# Covering the strand-and-loop face of a Bifidobacterium toxin

## The surface being covered

The binder covers a face of the target where a greasy strand edge and a short loop run beside a cluster of positively charged side chains. A good partner has to do two jobs here: bury the hydrophobic part and answer the charge next to it. The target is a toxin from an unclassified Bifidobacterium, and the sequence shown may be one domain of it. The binder is a 92-residue minibinder made of three helices.

Target sequence: MFARRNYGGAGEPPPDEGIMWYNIKLFPLNSAMKHGVSKEDMCHVARHPRVIMTLREEPRKELYLGFDTVGRPLEVIVDDMPPGKAIIHAMPMRKKYVPYLRGGQQ

Starting binder sequence: MKKFSEMTPEEQAEVVKKLQRMILSDIEQFKNDLEEFLEDAEAGEEGLEEELEAIIDTFLDSLKAPFLRFYRDYGLGEEWAEEYEEEFEEFQ

Modelled complex:
Amino acid sequence: MFARRNYGGAGEPPPDEGIMWYNIKLFPLNSAMKHGVSKEDMCHVARHPRVIMTLREEPRKELYLGFDTVGRPLEVIVDDMPPGKAIIHAMPMRKKYVPYLRGGQQ
Amino acid sequence: MKKFSEMTPEEQAEVVKKLQRMILSDIEQFKNDLEEFLEDAEAGEEGLEEELEAIIDTFLDSLKAPFLRFYRDYGLGEEWAEEYEEEFEEFQ
Repeated sequence: MFARRNYGGAGEPPPDEGIMWYNIKLFPLNSAMKHGVSKEDMCHVARHPRVIMTLREEPRKELYLGFDTVGRPLEVIVDDMPPGKAIIHAMPMRKKYVPYLRGGQQ
Repeated sequence: MKKFSEMTPEEQAEVVKKLQRMILSDIEQFKNDLEEFLEDAEAGEEGLEEELEAIIDTFLDSLKAPFLRFYRDYGLGEEWAEEYEEEFEEFQ
């Protein structure tokens, strides 16, 4: 599993998935809400991830770690599904991922 | 987008190979997650029930996406098309 820091992290440049001028289409699946995370909150994390880890290279599937609109830590799985990304899973962040948010991942 | 039924057998085989690769990758992730679970258990970590539930749930959710992609991209099965449309309504 590869981890990378996102914009606003400890000095790494933002990931460059090509020229994405802030308009990634998001398709939050209804089934992704089963852990009580709203589509608004999972999309917020998907647009503002703090850490991105690759789960599958092709087609791309990634674990996004971030905070929802009220600061709750979430983990969100996105699957690359042109012309955008599907959010297939979202839940409160498991404790094993919390250290990754401090920028101390090695 | 060409429907699966409109493809030549060679094109159909390529689509199935793509599906196979996605499923095998998701299975490999699940295997690695279980191996990590076993290491955590051996180390005496807490919260193992919650971890296992998350691993299983993540795997089941992950398996859904390859099949939804398969149906969206290749139109296989008209009965699945309605379910696909409901799942992929874009959030504004």

Nothing here is measured: the structures are models, and the effects on binding are predictions made by scoring those modelled interfaces.

In the starting model, helix 1 of the binder faces target residues L55, R56, P59 and K61, with E36 further along reaching K96. Helix 2 crosses the middle, where D57 and D61 pair with target K34 and R69 pairs with target D79. Helix 3 closes over target residues F27 to N30. Each round applies one or more substitutions to the running best, which at first is the starting design.

## Where helix 3 meets F27 and helix 2 meets K34

Round 1 is E90A. E90 sits on helix 3 of the binder and lies against target F27. Against the running best, E90A likely ties on binding, so it is not carried forward. A90 only grazes F27 and P28, while the neighboring binder residue F91 now reaches F27 and M81. The side chain of E90 probably contributes little here, since trimming it costs nothing visible.

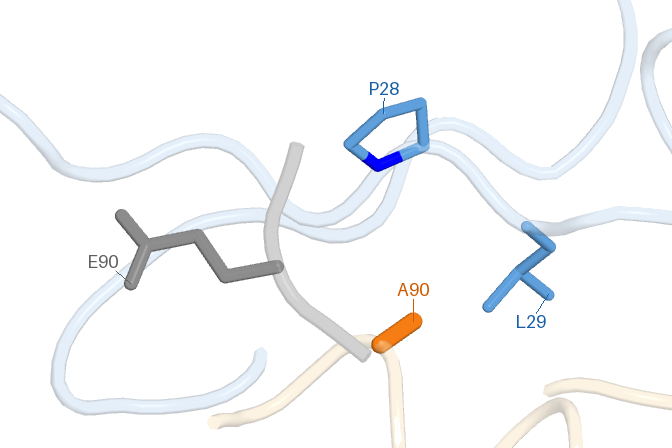
Close-up of E90A, with the old binder laid onto the new pose: old side chain gray, new one orange, target residues P28 and L29 blue. Only one of the repeated predictions is pictured each time, with dashes for its possible hydrogen bonds; the description keeps to bonds found in a majority of the models.

Round 2 pairs D57Y with E87L. On helix 2, D57 forms a salt bridge with target K34 and a hydrogen bond with H35. On helix 3, E87 rests on L29 and N30 and hydrogen-bonds to the backbone of N30. With D57Y and E87L applied, binding to the target is presumably reduced, and the running best stays. Y57 keeps only its contact with H35, L87 keeps only L29, and the whole pose shifts. Losing a negative charge beside K34 is a likely part of the cost, but the two substitutions are not separated.

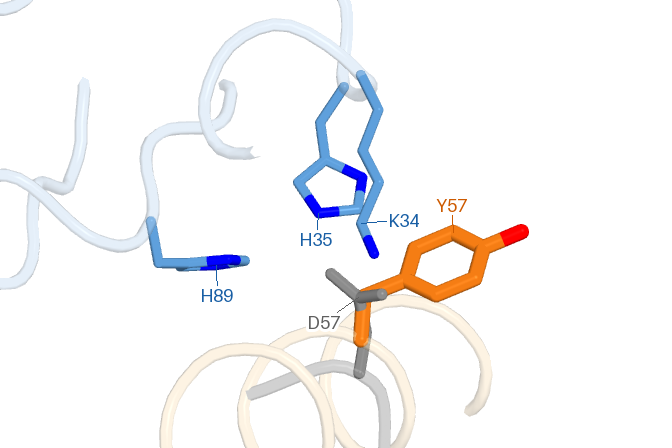
Close-up of D57Y, with target residues K34, H35 and H89.

Round 3 combines A54S, D61M and E90R. A54 touches target M91 and R94, D61 holds K34 by a salt bridge and H89 by a hydrogen bond, and E90 lies against F27. Assessed together, A54S, D61M and E90R give a binder predicted to underperform the running best by a wide margin, and none is kept. The model does not place the new side chains reliably, so their contacts cannot be read. D61M does remove a charge that K34 can pair with, which may matter, though the trio hides each member's share.

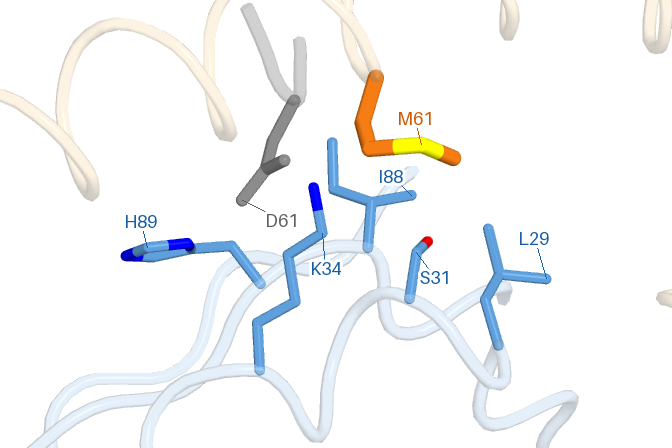
Close-up of D61M, with target residues L29, S31, K34, I88 and H89.

## K96, K61 and the helix 3 aromatics

Round 4 joins E36Y on helix 1 to F88P on helix 3. E36 makes a salt bridge with target K96, and F88 is buried against F27, L29 and M81. Summary for E36Y with F88P: a predicted setback, so the running best is unchanged. Y36 still leans on K96 but without the charge pairing, and P88 has no lasting contact with the target. Proline is a poor fit inside a helix and lacks the aromatic ring, a likely cause of trouble, although E36Y may share the blame.

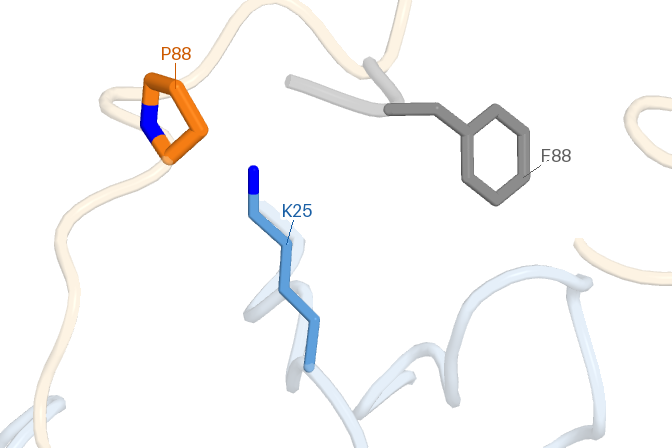
Close-up of F88P, with the old binder laid onto the new pose and target residue K25.

Round 5 is S62Y alone. S62, on helix 2, hydrogen-bonds to target K61. Computationally, the binder carrying S62Y binds unfavorably compared with the running best, and S62 stays. Y62 lies against K61 and I77, but F88 and F91 on helix 3 lose some of their contacts with M81, P28 and K39. A bulky ring in place of a small side chain may disturb how the helices settle.

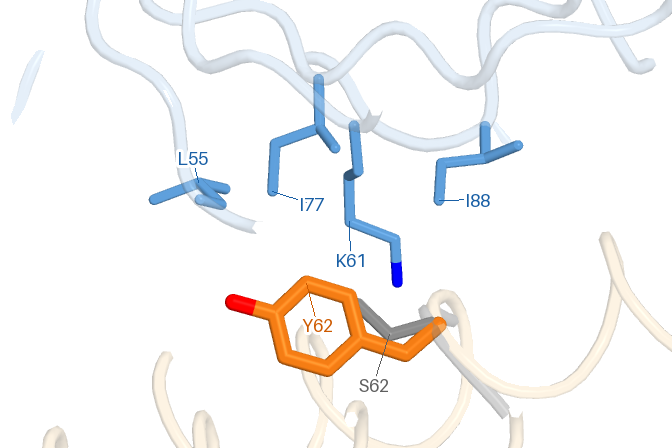
Close-up of S62Y, with target residues L55, K61, I77 and I88.

Round 6 is Q29M. Q29, on helix 1, rests on target L55. Against the running best, Q29M likely ties on binding, and it is not carried forward. M29 covers both L55 and K61, while S62 loses its hydrogen bond to K61. Methionine is about as long as glutamine, so a greasy contact may simply stand in for a polar one.

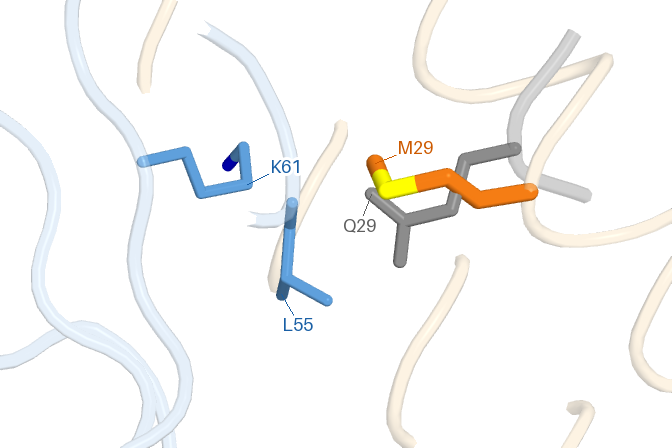
Close-up of Q29M, with target residues L55 and K61.

## R56, D79 and the backbone near M81

Round 7 brings D26M and R69M. D26, on helix 1, forms salt bridges with target R56 and K61. R69, on helix 2, forms one with D79, hydrogen-bonds to the backbone of D80, and also touches P59 and M81, despite sitting near the like charge of R56. With D26M and R69M applied, binding is presumably reduced, and neither is kept. M26 makes only slight contact with R56, and M69 keeps M81 alone. Both substitutions trade a charge with an opposite partner for a neutral side chain, which probably explains the loss jointly.

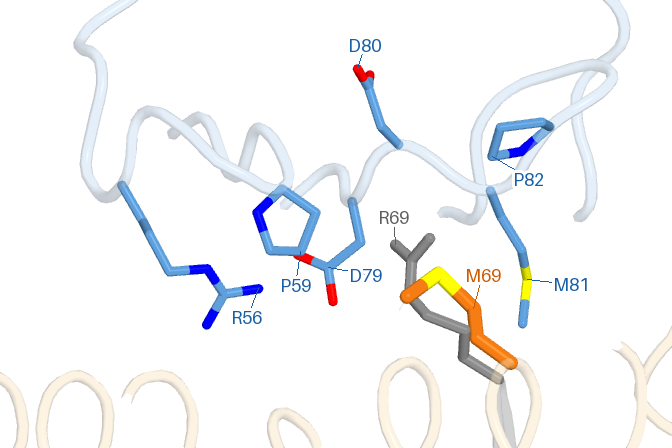
Close-up of R69M, with target residues R56, P59, D79, D80, M81 and P82.

Round 8 applies I55K and R72Y, both on helix 2. I55 only grazes target R94, while R72 covers M81 and hydrogen-bonds to the backbone of M81 and P82. Assessed with I55K and R72Y, the binder is predicted to underperform the running best, which stays in place. K55 now sits near R94 and K96, and Y72 finds no stable partner. Like charges at one position and lost hydrogen bonds at the other are both plausible reasons, and the pair does not tell them apart.

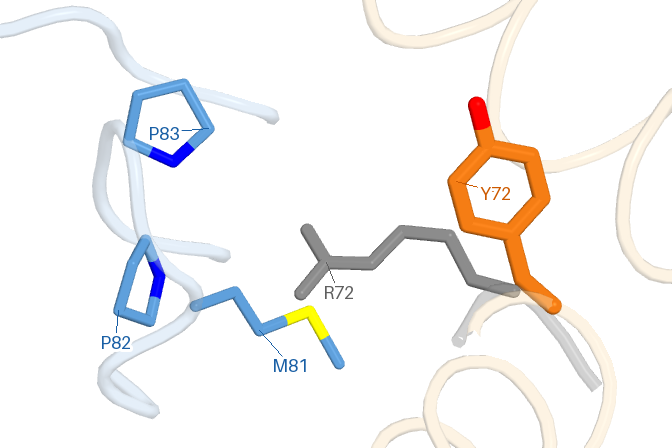
Close-up of R72Y, with target residues M81, P82 and P83.

Round 9 is A65P with L68K, again on helix 2. A65 sits against target D79 and I88, and L68 lightly meets L29 and M81. Summary for A65P with L68K: a neutral change by prediction, so it is not carried forward. P65 touches L29 and I88, and K68 has no settled contact. Small gains and losses appear nearby, but the contacts do not explain why the total holds steady.

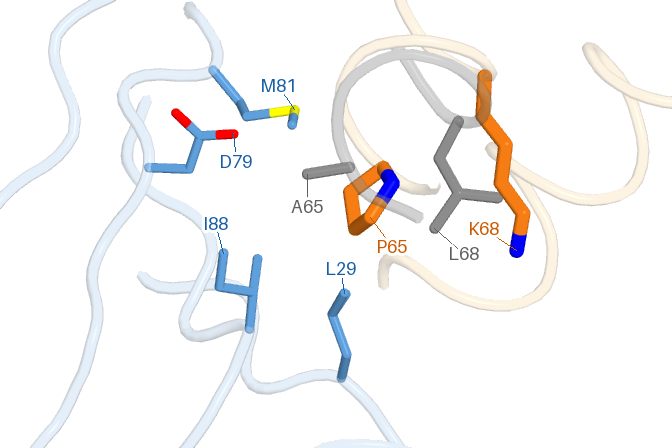
Close-up of A65P and L68K, with target residues L29, D79, M81 and I88.

## The P59 corner and the N30 loop

Round 10 is M22E. M22 lies on helix 1, against target P59. Computationally, the binder carrying M22E binds favorably compared with the running best, and it becomes the new running best. E22 still touches P59, while a few contacts on helix 2 are lost, so the contact picture does not account for the gain. An added negative charge on the side facing basic R56 and K61 may help, but no salt bridge is seen.

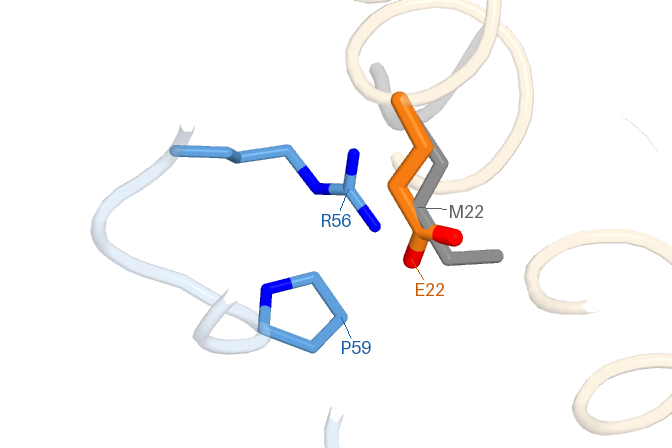
Close-up of M22E, with target residues R56 and P59.

Round 11 adds P66I, E87D and F91L to the M22E design. P66, on helix 2, only brushes target R56 and D79. E87 touches L29 and N30 and hydrogen-bonds to the backbone of N30, and F91 lies against P28 and K39. Against the running best, P66I, E87D and F91L together likely win on binding, and all three are carried forward. D87 now hydrogen-bonds to the backbone of N30 and S31 and to the side chain of S31, L91 reaches F27, L29 and M81, and I66 barely meets R56. The better-matched polar and greasy contacts on helix 3 are the likely source, but no single substitution can claim the gain.

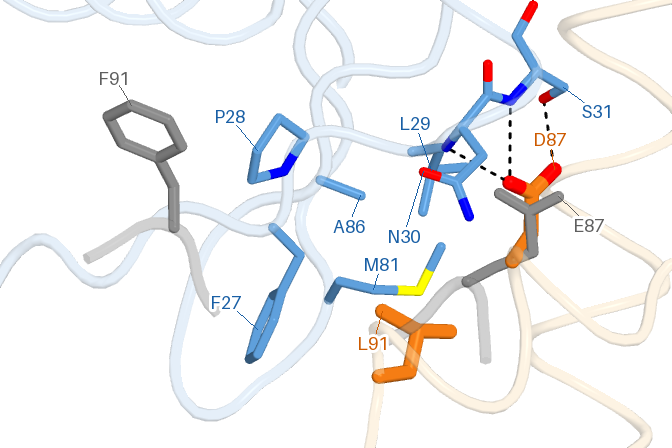
Close-up of E87D and F91L, with target residues F27, P28, L29, N30, S31, M81 and A86.

Round 12 applies E51T, A65L and L91A to that design. On helix 2, E51 lies loosely near target R94 and K96 and A65 touches I88; on helix 3, L91 covers F27, L29 and M81. With E51T, A65L and L91A applied, binding is presumably much reduced, and none is kept. L65 spreads over D79, M81 and A86, while A91 only skims F27. Cutting back L91 removes greasy contact, one likely cost, though the other two changes may weigh as much.

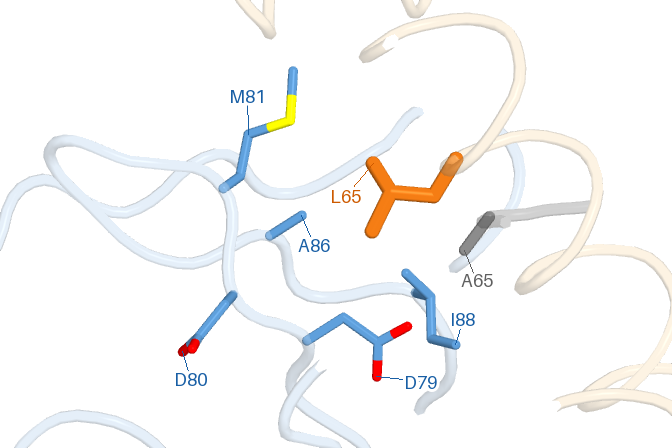
Close-up of A65L, with target residues D79, D80, M81, A86 and I88.

## K61 and the two sides of L29

Round 13 combines Q29E on helix 1 with E90A on helix 3. In the current model Q29 barely meets target L55, and E90 lies against F27, P28 and L29 with a salt bridge to K39. Assessed with Q29E and E90A, the binder is predicted to outperform the running best, and both are carried forward. E29 forms a salt bridge with K61, while A90 keeps only L29. The new charge pairing is the likely help, and E90A by itself was neutral in round 1, but that was in a different background, so the credit stays shared.

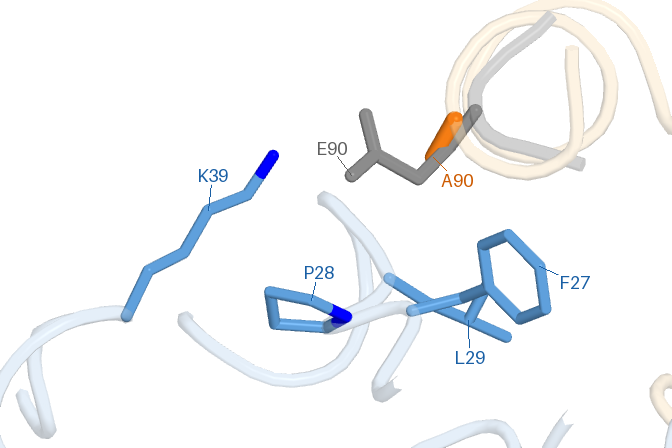
Close-up of E90A, with target residues F27, P28, L29 and K39.

Round 14 pairs L68F on helix 2 with E86L on helix 3. L68 rests on target L29; E86 touches N30 and S31, and its backbone hydrogen-bonds to N30. Summary for L68F with E86L: a large predicted setback, so the running best stands. F68 turns to M81, L86 has no stable contact, and the adjacent D87 loses its contacts with S31. Swapping a polar residue for a greasy one beside the polar N30 and S31 is a likely problem, but L68F is not ruled out.

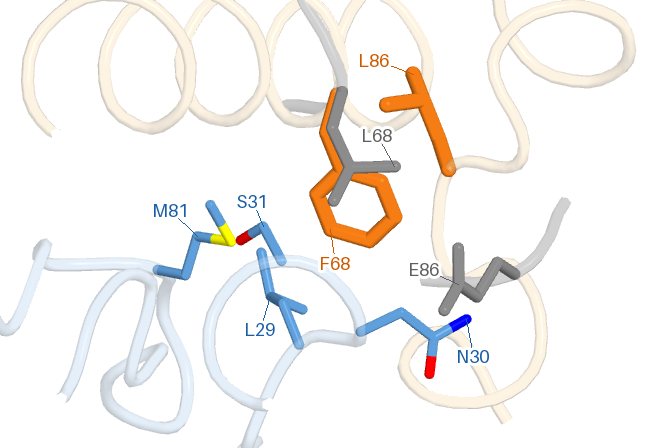
Close-up of L68F and E86L, with target residues L29, N30, S31 and M81.

Round 15 is E29F alone, at the helix 1 position where E29 holds target K61 by a salt bridge. Computationally, the binder carrying E29F binds unfavorably compared with the running best, and E29 stays. F29 lies against L55, and the nearby D26 also loses its salt bridge with K61. Giving up a charge that K61 can pair with is the likely reason.

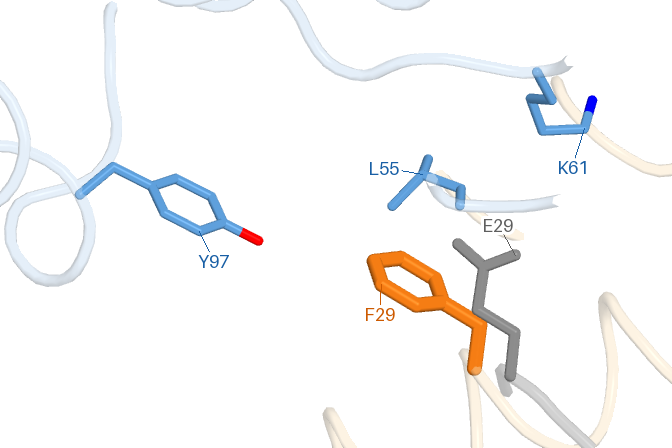
Close-up of E29F, with target residues L55, K61 and Y97.

## The tight spot around A65, and the helix 3 loop contact

Round 16 is A65I alone. A65, in the middle of helix 2, touches target I88. Against the running best, A65I likely loses on binding by a wide margin, and it is dropped. I65 actually touches more of the target, namely D79, M81, A86 and I88, while L68 lets go of L29. The larger side chain probably crowds a close-fitting spot, so more contact does not mean a better fit.

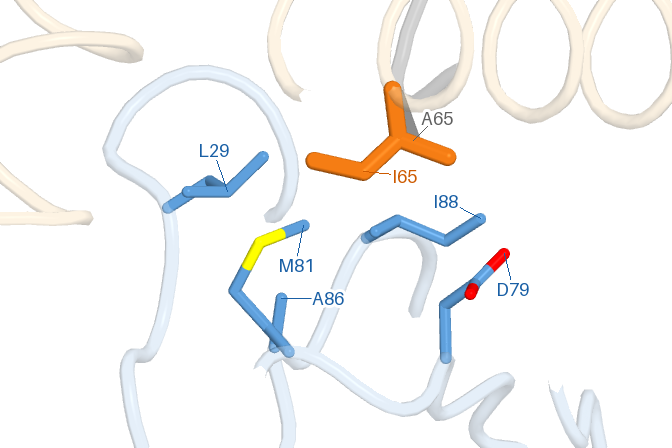
Close-up of A65I, with target residues L29, D79, M81, A86 and I88.

Round 17 gathers D57L, A65T and R72D, all on helix 2. D57 pairs with target K34 and hydrogen-bonds to H35, A65 touches I88, and R72 covers M81 and hydrogen-bonds to the backbone of P82. With D57L, A65T and R72D applied, binding is presumably reduced by a large amount, and none is kept. The new side chains cannot be placed with confidence, so no contact explains the result. Loss of the charge facing K34 is one plausible factor among three.

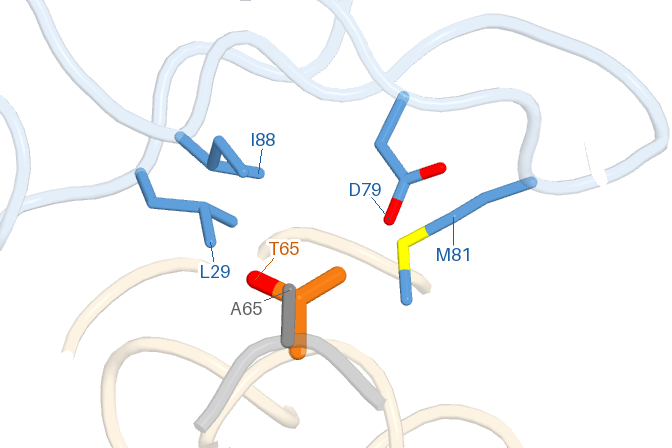
Close-up of A65T, with target residues L29, D79, M81 and I88.

Round 18 applies D26E on helix 1 with E86A and D87I on helix 3. D26 makes salt bridges with target R56 and K61. E86 touches N30 and S31, with a backbone hydrogen bond to N30, and D87 hydrogen-bonds to the backbone of N30 and S31 and to the side chain of S31. Assessed with D26E, E86A and D87I, the binder is predicted to fall far behind the running best, which is kept. E26 retains both salt bridges, A86 has no stable contact, and I87 lies on F27 and L29. The lost polar contacts with the loop are the likelier cause, though the three are not tested apart.

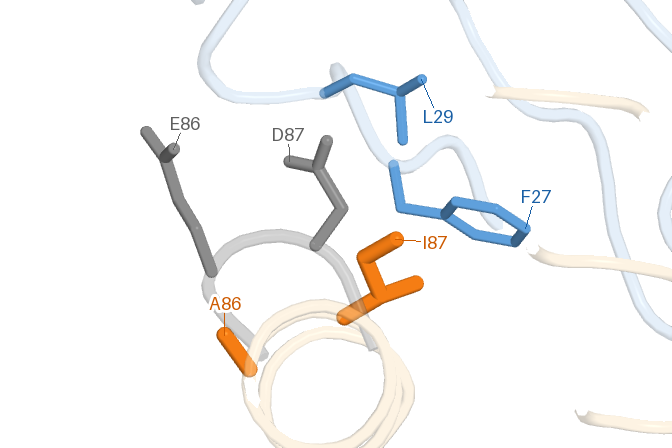
Close-up of D87I and E86A, with the old binder laid onto the new pose and target residues F27 and L29.

## The final design

The best design overall is the one from round 13. It carries M22E, Q29E, P66I, E87D, E90A and F91L, and is predicted to bind far better than the starting design.

Final binder sequence: MKKFSEMTPEEQAEVVKKLQREILSDIEEFKNDLEEFLEDAEAGEEGLEEELEAIIDTFLDSLKAIFLRFYRDYGLGEEWAEEYEEDFEALQ

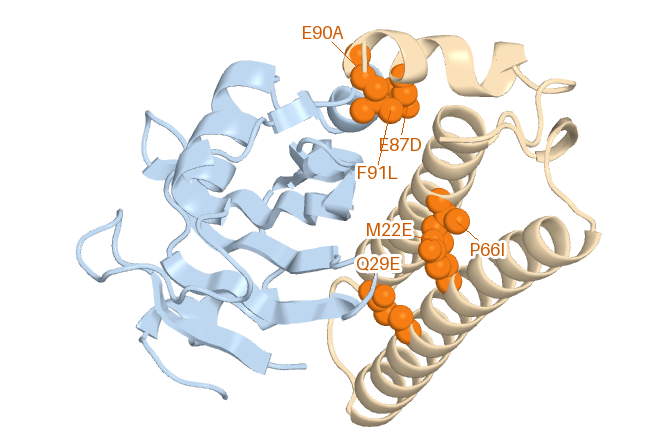
The whole final complex, with the target pale blue, the binder pale orange, and the side chains that differ from the start shown as orange spheres.

## What this surface wants from a binder

The predictions favor negative charge on the binder wherever the target is basic. Position 29 is the clearest case: glutamate there pairs with target K61, and phenylalanine in its place is predicted to be worse. Glutamate at 22 is also favored, though its contacts don't say why. D26 faces R56 and K61, D57 and D61 face K34, and E36 faces K96. Designs that remove any of these charges are predicted to lose, but always alongside other substitutions, so each one's weight remains uncertain.

Around target N30 and S31, polar side chains look best. Aspartate at 87 is part of a winning set, while leucine and isoleucine there appear only in losing ones. E86 also seems worth keeping, with the same caution about combined changes.

Beside this loop, the target's F27, L29 and M81 call for greasy cover. Leucine at 91 supplies it, and the set that cuts it to alanine is predicted to do far worse. F88 belongs to the same cover, and proline there is best avoided. Position 90 asks for little: alanine is tolerated.

In the middle of helix 2, position 65 favors a small residue. Isoleucine alone is strongly disfavored, and leucine and threonine appear only in losing sets, although proline passed as neutral alongside L68K. S62 should also stay small, since tyrosine is predicted to hurt. R69 and R72 reach D79 and the backbone near M81 and P82 in the starting model, and replacing either has gone with a predicted loss, again only in combination.

The broader lesson is to match character before adding size: on this surface, a larger side chain can touch more of the target and still be predicted to bind worse.